Target, a putative transcriptional regulator from Corynebacterium (possibly a single domain): MLLVIDPANTKPIYQQIIDQVVIRIAEGSLKTGDHLPVAKDLAAALGINRNTVLQAYRHLRDSGVIELRRSRGAIVLAPQTPNATVPASVEKLIDALTTACNDHAISAETVINELRKRGLT

Starting binder: DSREALEELIDLLIELADENRSLLSREEIRWVEEVRRRRRSFSFEELVSVLDRFFEIFKRKKLFRGEAESVLRKLAPRNGFTYVEIDASSSDQ

The two are predicted to dock like this:
Amino acid sequence: MLLVIDPANTKPIYQQIIDQVVIRIAEGSLKTGDHLPVAKDLAAALGINRNTVLQAYRHLRDSGVIELRRSRGAIVLAPQTPNATVPASVEKLIDALTTACNDHAISAETVINELRKRGLT
Amino acid sequence: DSREALEELIDLLIELADENRSLLSREEIRWVEEVRRRRRSFSFEELVSVLDRFFEIFKRKKLFRGEAESVLRKLAPRNGFTYVEIDASSSDQ
């Protein structure tokens, strides 16, 4: 797994680490049970501050993406497809909504805002 | 600048894949074609992911073992970025 960090980027380094881990999980190239190195080792390899790596790892842990192990770095958790547990009736409504929004060129952002107005949290 | 450097390296890797199509699987060829079509619209993170997959493909095929990494190694200090390759696989597989 390759990481590329650009300190001159407007995106903070810890966010660059987060985003590169997240995309690899979404693609399936980083899988459940895969390991990330201890923060010290990753920081040394990238030439960055250890606290920057810890900040990224804590964010990934708090998001449920990884588990932190004291002596073994980080372990990728199962993606929380929160269901799969979406009831079939709700799933059908989401499919229909998606189709209608695409047909009318309505952005996801607009849909999210309208749902929030109607009390969806 | 770092984005342009990665795009240039990816363009080189696409050319090398094209020159060696007989060594690529049907799936790998389709993926290279998708990258060629979409690469100008990729995010920085997507470009890094594409580069990583090219490195893995070439490593498995034993093509350009050091050449692509040597280019990345030269590009990094010139463009002010750093990189690392991590073995993320489970040690007990």
């Amino acid at each position: 797994m390759l990481l590329v960090i650009d300190p001159a980027n407007t995106k903070p380094i810890y966010q660059q680490i987060i985003d590169q881990v997240v995309i690899r999980i979404a693609e399936g190239s980083l899988k459940t049970g895969d390991h990330l190195p201890v923060a010290k080792d990753l920081a040394a390899a990238l030439g960055i501050n250890r606290n920057t790596v810890l900040q990224a790892y804590r964010h990934l842990r708090d998001s449920g993406v990884i588990e932190l192990r004291r002596s073994r770095g980080a372990i990728v958790l199962a993606p929380q497809t929160p269901n799969a547990t979406v009831p079939a009736s709700v799933e059908k409504l989401i499919d229909a909504l998606t189709t209608a929004c695409n047909d009318h060129a309505i952005s996801a952002e607009t849909v999210i805002n309208e749902l929030r107005k109607r009390g969806l949290t | 600048d770092s984005r342009e450097a990665l795009e240039e390296l990816i363009d080189l890797l696409i050319e090398l894949a094209d020159e060696n199509r007989s060594l690529l699987s049907r799936e790998e060829i389709r993926w290279v074609e998708e990258v060629r079509r979409r690469r100008r619209s990729f995010s920085f993170e997507e470009l890094v992911s594409v580069l990583d997959r090219f490195f893995e493909i070439f490593k498995r095929k034993k093509l350009f073992r050091g050449e692509a990494e040597s280019v990345l190694r030269k590009l990094a200090p010139r463009n002010g970025f750093t990189y690392v390759e991590i073995d993320a696989s489970s040690s007990d597989q």

All structures and binding effects here were computed, and none was tested by experiment.

## Round 1: positions 72 and 82

Carrying L72→F and T82→R, the binder was predicted to bind better than the starting design. In the binder's fourth helix, L72 had touched only target L2, while the larger phenylalanine also reached V4. In the binder's strand, R82 kept the backbone pairing with target I5, exchanged a hydrogen bond to the L46 backbone for one to G47, and lay against P7 and L46. Both substitutions plausibly covered more nonpolar surface, though neither was tested alone. This variant became the baseline.

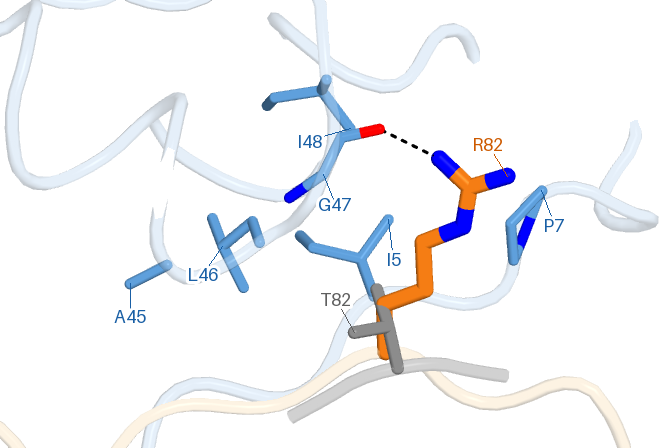
T82→R near target I5, P7, L46 and G47, with the old side chain in gray, the new one in orange and target residues in blue. The close-ups each come from a single predicted structure, whose polar contacts are dashed; the description keeps to bonds found in a majority of the models.

## Round 2: positions 84 and 85

The predicted binding call for V84→Y and E85→L, both in the binder's strand, was a large loss. Y84 kept valine's backbone pairing with target L3 and its contacts with A45 and L46, and added L42. L85 traded glutamate's hydrogen bond to the target M1 backbone for contact with L2. Tyrosine may have been too bulky here, but the contacts did not explain the loss. Both mutations were dropped.

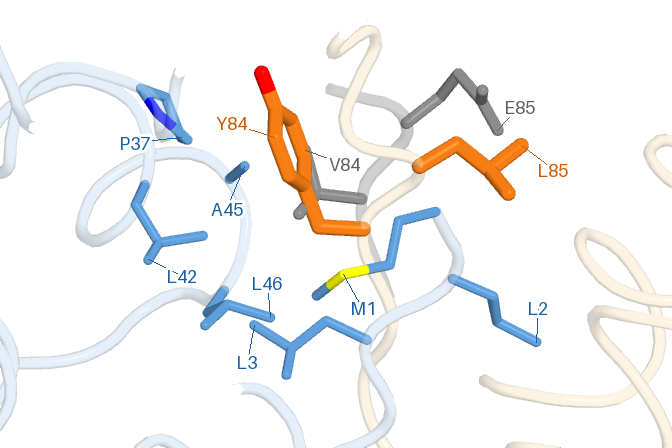
V84→Y and E85→L near target M1, L2, L3, L42, A45 and L46.

## Round 3: positions 83 and 92

The mutant with Y83→Q and D92→S was classed as strongly affinity-reducing in the prediction. The binder's Y83 had covered target L2 and V4, and D92, in its tail, had hydrogen-bonded to target H35. The variant could not be placed reliably on the target. Polar glutamine was probably a poor substitute for a ring over two hydrophobic side chains. The baseline stayed.

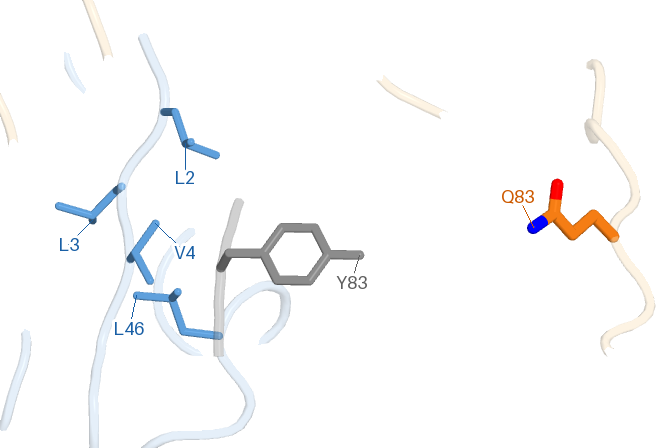
Y83→Q near target L2, L3 and V4, with the variant overlaid on the earlier design's pose.

## Round 4: positions 45 and 83

Binding-wise, the variant with E45→V and Y83→F was predicted to be badly impaired. In the binder's third helix, valine touched target D19 and I23. It removed glutamate's like-charge approach to D19, but also its salt bridge to K11 and contact with Q20. F83 retained target V4 but lost L2, and the binder's F44 and F72 came away from V4. Either the missing charge pair or the thinner hydrophobic packing could have been responsible. Neither mutation was kept.

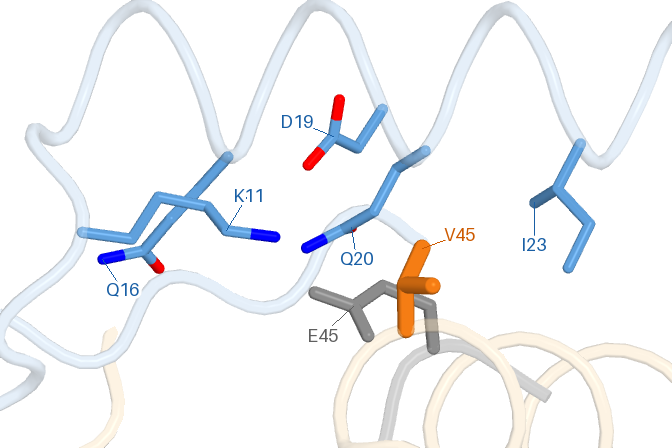
E45→V near target K11, D19, Q20 and I23.

## Round 5: positions 49 and 93

With S49→P and Q93→N, the binder was expected to bind far worse than the baseline. P49 still touched target R24 and E27 but could not make serine's hydrogen bond to E27. Proline also lacks a backbone NH and may have strained the third helix. At the binder's C-terminus, N93 lost glutamine's contact with target H35. The pair was discarded.

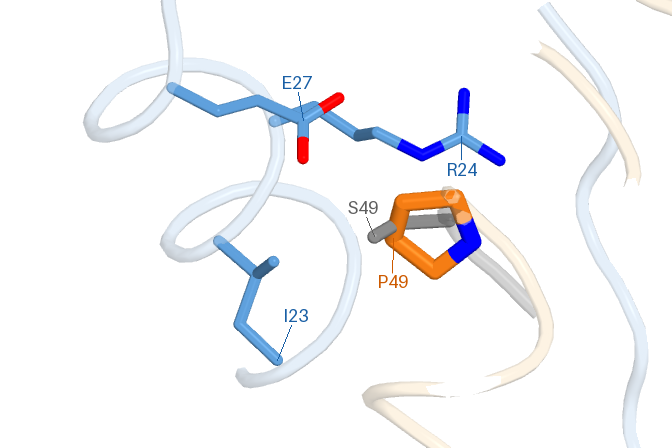
S49→P near target I23, R24 and E27.

## Round 6: positions 48 and 86

For V48→D and I86→W, the computed call was a large loss of binding. The binder's V48, in the third helix, had rested on target V4. Its I86 had paired with the target M1 backbone and sat among L3, P37 and L42. No dependable bound arrangement emerged. Burying a carboxylate is costly, and tryptophan may have overfilled the space that held isoleucine, so either could have done the damage. The baseline was retained.

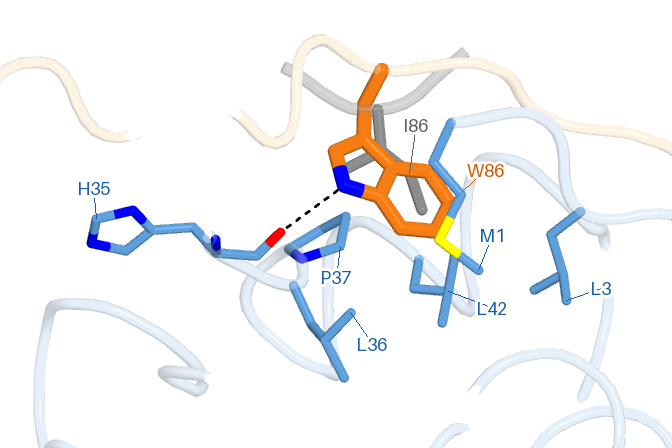
I86→W near target M1, L3, P37 and L42.

## Round 7: positions 52 and 88

The D52→M and A88→S mutant fell in the strongly affinity-reducing class, as modelled. From the binder's third helix, D52 had touched target M1, L2 and R24, hydrogen-bonded to the L2 backbone and formed a salt bridge with R24. A88, just past the binder's strand, had paired with the target H35 backbone. The variant's placement was uncertain, but methionine could not be expected to replace aspartate's polar bonds. It was set aside.

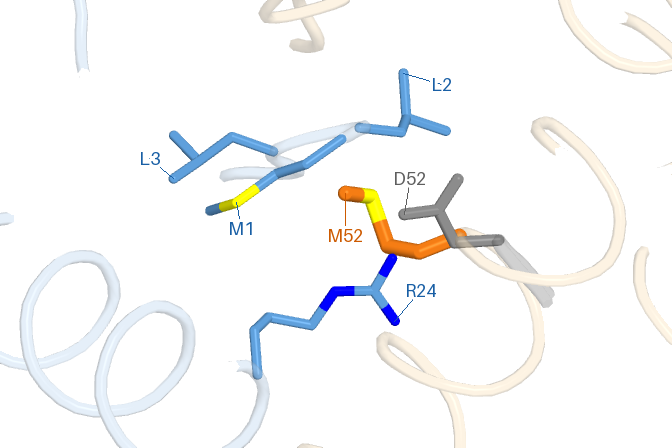
D52→M near target M1, L2 and R24.

## Round 8: positions 2 and 81

In predicted binding, the variant with S2→T and F81→Q was severely impaired. S2, at the start of the binder's first helix, had hydrogen-bonded to target D6. F81, in the loop before the binder's strand, had covered target V4 and D6. The model found no trustworthy complex. Because threonine retains a hydroxyl, losing the hydrophobic ring seemed the likelier cause, though this was not isolated. Neither mutation went forward.

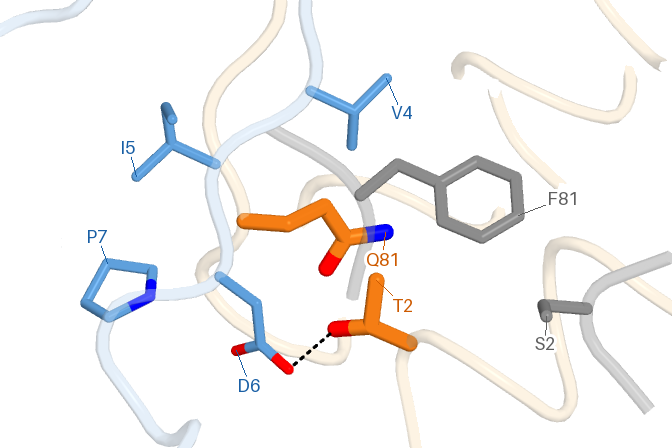
S2→T and F81→Q near target V4, I5, D6 and P7.

## Round 9: positions 83 and 84

Carrying Y83→V and V84→A in its strand, the binder was predicted to bind worse than the baseline. V83 still touched target L2 and V4, and A84 still paired with L3 and touched A45 and L46. The partners were the same, so the smaller side chains presumably filled the space less completely. The baseline stood.

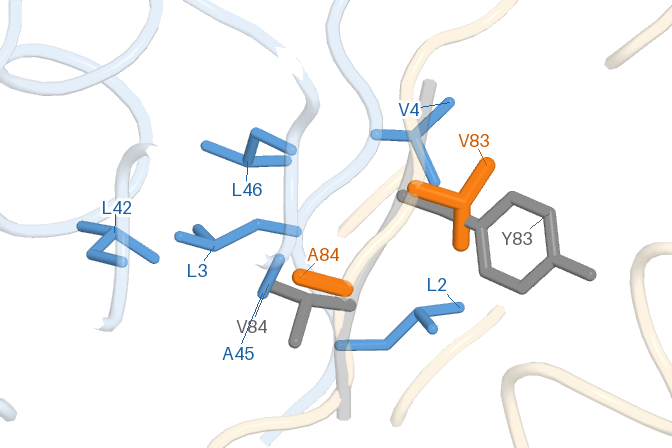
Y83→V and V84→A near target L2, L3, V4, A45 and L46.

## Round 10: positions 48 and 83

The modelled binding call for V48→M and Y83→V was a large loss. The binder's V48 and Y83 had both met target V4, with Y83 also covering L2. This variant had no credible docked structure. Since V83 had allowed one in round 9, the longer methionine may have fitted poorly at 48, alone or in combination with it. Both mutations were dropped.

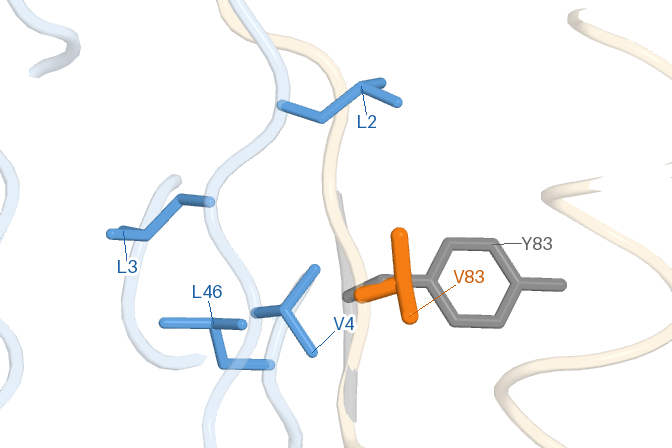
Y83→V near target L2, L3 and V4.

## Round 11: positions 49 and 82

The mutant with S49→A and R82→E was predicted to be strongly affinity-reducing. Alanine kept serine's contact with target R24 but lost the hydrogen bond to E27. E82 preserved the pairing with target I5 and the contacts with P7 and L46, but not arginine's bond to the G47 backbone. A carboxylate cannot donate to a backbone carbonyl, which may have contributed. The baseline was kept.

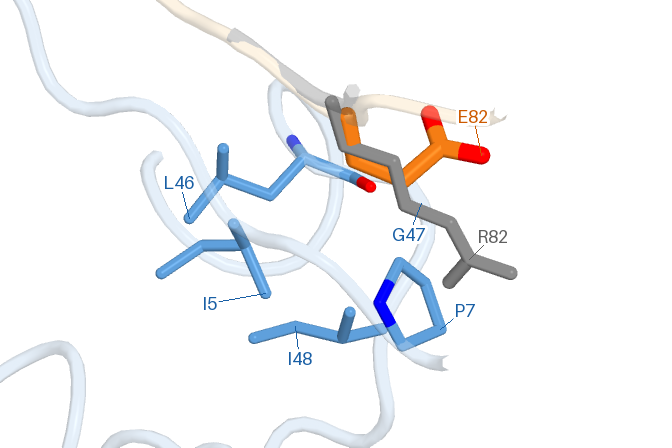
R82→E near target I5, P7, L46 and G47.

## Round 12: positions 52 and 87

Binding-wise, the D52→E and D87→E variant was computed to be greatly impaired. Both charges were preserved, yet the binder could not be positioned with confidence. Its D87, just after the strand, had only grazed target H35, whereas D52 had bonded to both R24 and the L2 backbone. An extra methylene at 52 may have spoiled that geometry. The variant was not adopted.

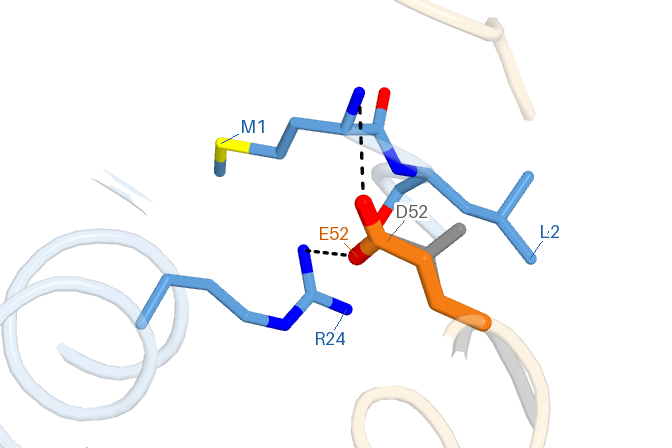
D52→E near target M1, L2 and R24.

## Round 13: positions 44 and 45

With F44→L and E45→D in its third helix, the binder was predicted to bind much worse than the baseline. F44 had lain against target V4 and D6, while leucine only brushed D6 and N9. D45 kept the salt bridge to target K11, remained near the like-charged D19 and gained a hydrogen bond to Q20. With the charge pair intact, lost cover over V4 was the more plausible explanation. The pair was discarded.

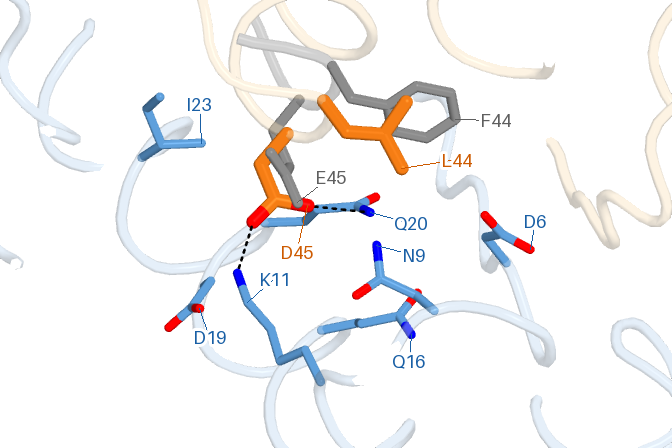
F44→L and E45→D near target D6, N9, K11, D19 and Q20.

## Round 14: positions 49 and 52

The predicted call for S49→A and D52→S was a loss of binding. A49 again lacked the hydrogen bond to target E27. S52 still touched target L2 and bonded to its backbone, but gave up M1 and the R24 salt bridge. Unlike the variants with methionine or glutamate at 52, this one retained a defined complex, suggesting that a short polar side chain fitted better. The baseline remained.

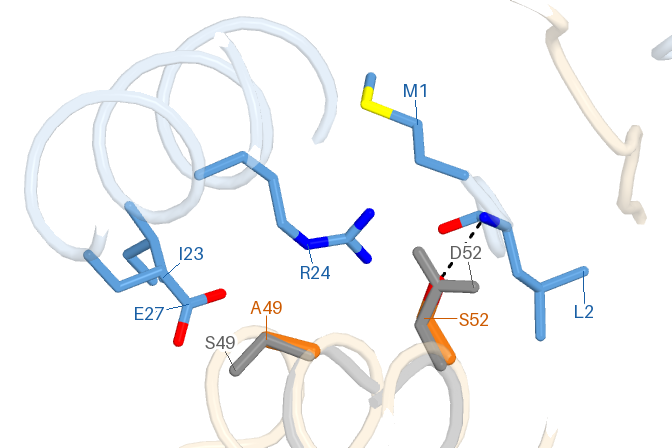
S49→A and D52→S near target M1, L2, R24 and E27.

## Round 15: positions 81 and 85

The F81→L and E85→M mutant was classed as roughly affinity-neutral in the prediction. Leucine kept phenylalanine's contacts with target V4 and D6, suggesting that position 81 needed hydrophobicity more than a ring. M85 exchanged the hydrogen bond to the target M1 backbone for contact with L2. L85 had made the same exchange in round 2, which pointed toward Y84 as the problem there. Neither mutation was carried forward.

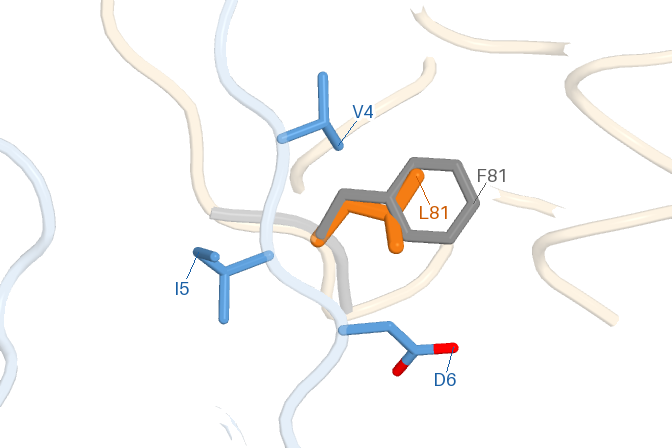
F81→L near target V4, I5 and D6.

## Round 16: positions 80 and 88

As for binding, the variant with G80→E and A88→G was predicted to be heavily impaired. The mutations lay in the loops flanking the binder's strand. E80, like glycine, made only marginal contact with target I5 and P7. G88 lost alanine's backbone pairing with target H35, perhaps through added flexibility. Removing glycine at 80 could also have strained that loop. The baseline stayed.

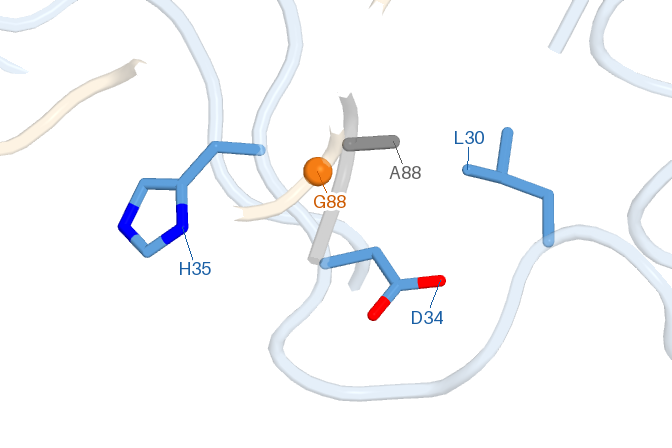
A88→G near target L30, D34 and H35.

## Round 17: positions 49 and 92

Carrying S49→V and D92→N, the binder was predicted to bind better than the baseline. Valine gave up the hydrogen bond to target E27 but kept R24 and reached I23, a nonpolar contact that neither alanine nor proline had made. N92 lost aspartate's hydrogen bond to target H35 and had no stable partner. The binder's E45, V48 and I86 also gained contacts with target Q16, Q20 and M1, respectively, while L51 left L2 and D52 packed less against R24. Better packing on the target helix was a plausible cause, though neither mutation was isolated. This became the baseline.

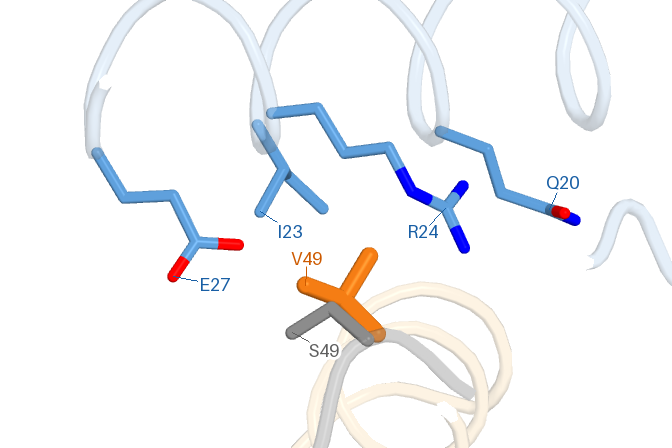
S49→V near target Q20, I23, R24 and E27.

## Round 18: positions 72 and 82

The computed binding call for F72→H and R82→I was a large loss against the updated baseline. The more polar histidine lost phenylalanine's contacts with target L2 and V4. I82 kept target I5, P7 and L46 but, like glutamate earlier, lacked the hydrogen bond to the G47 backbone. The binder's E45 also drew away from target K11 and Q16. Either substitution could have contributed, and neither was kept.

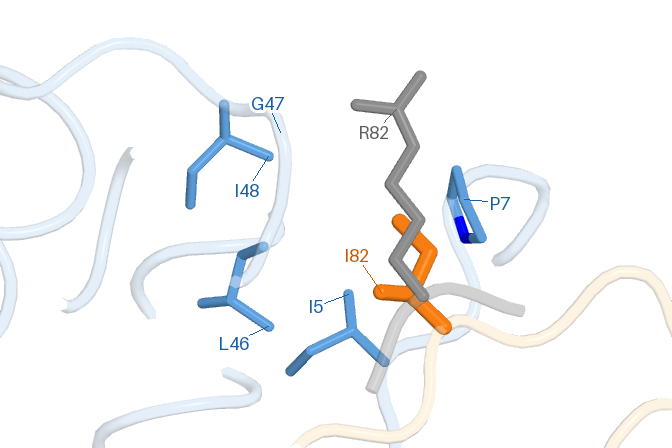
R82→I near target I5, P7, L46 and G47.

## The resulting design

The best design came from round 17 and carried S49→V, L72→F, T82→R and D92→N. It had a confidently modelled interface and was predicted to bind better than the starting binder.

Final binder: DSREALEELIDLLIELADENRSLLSREEIRWVEEVRRRRRSFSFEELVVVLDRFFEIFKRKKLFRGEAESVFRKLAPRNGFRYVEIDASSSNQ

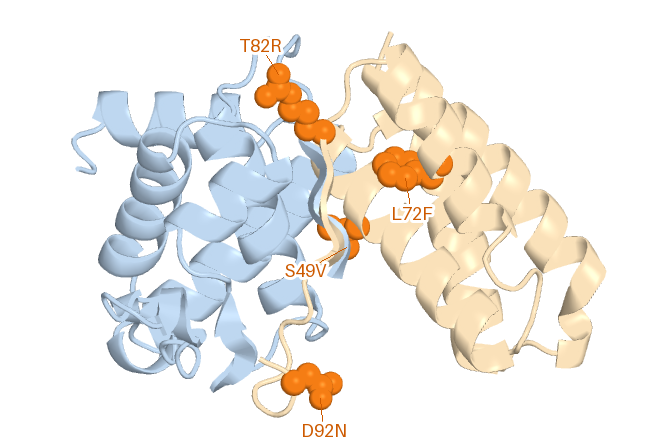
The whole final complex, with the target in pale blue, the binder in pale orange and side chains that differ from the start as orange spheres.

## What the predictions favored

Mutations always came in pairs, so preferences at single positions were inferred. The predictions favored a binder strand paired along the target's N-terminal strand, with R82, V84 and I86 bonded to the backbones of target I5, L3 and M1, and A88 adding a backbone bond to H35. Around it, they favored hydrophobic cover of target L2 and V4: aromatic rings at binder 44, 72 and 83, a compact valine at 48, and phenylalanine or leucine at 81. Medium-sized branched side chains at 84 and 86 suited the surface formed by target L3, P37, A45 and L46.

Against the target helices, the preferred binder residues were valine at 49 for I23, an acid at 45 for K11, and aspartate at 52 for R24 and the L2 backbone. At 82, a donor able to reach the target backbone at L46 or G47 appeared useful.

The predictions disfavored polar or charged replacements over target L2 and V4, bulky rings at binder 84 or 86, longer side chains at 48 or 52, proline at 49 and glycine at 88. Conservative pairs also produced large predicted losses, so the shape and reach of a side chain appeared to matter as well as its chemical class.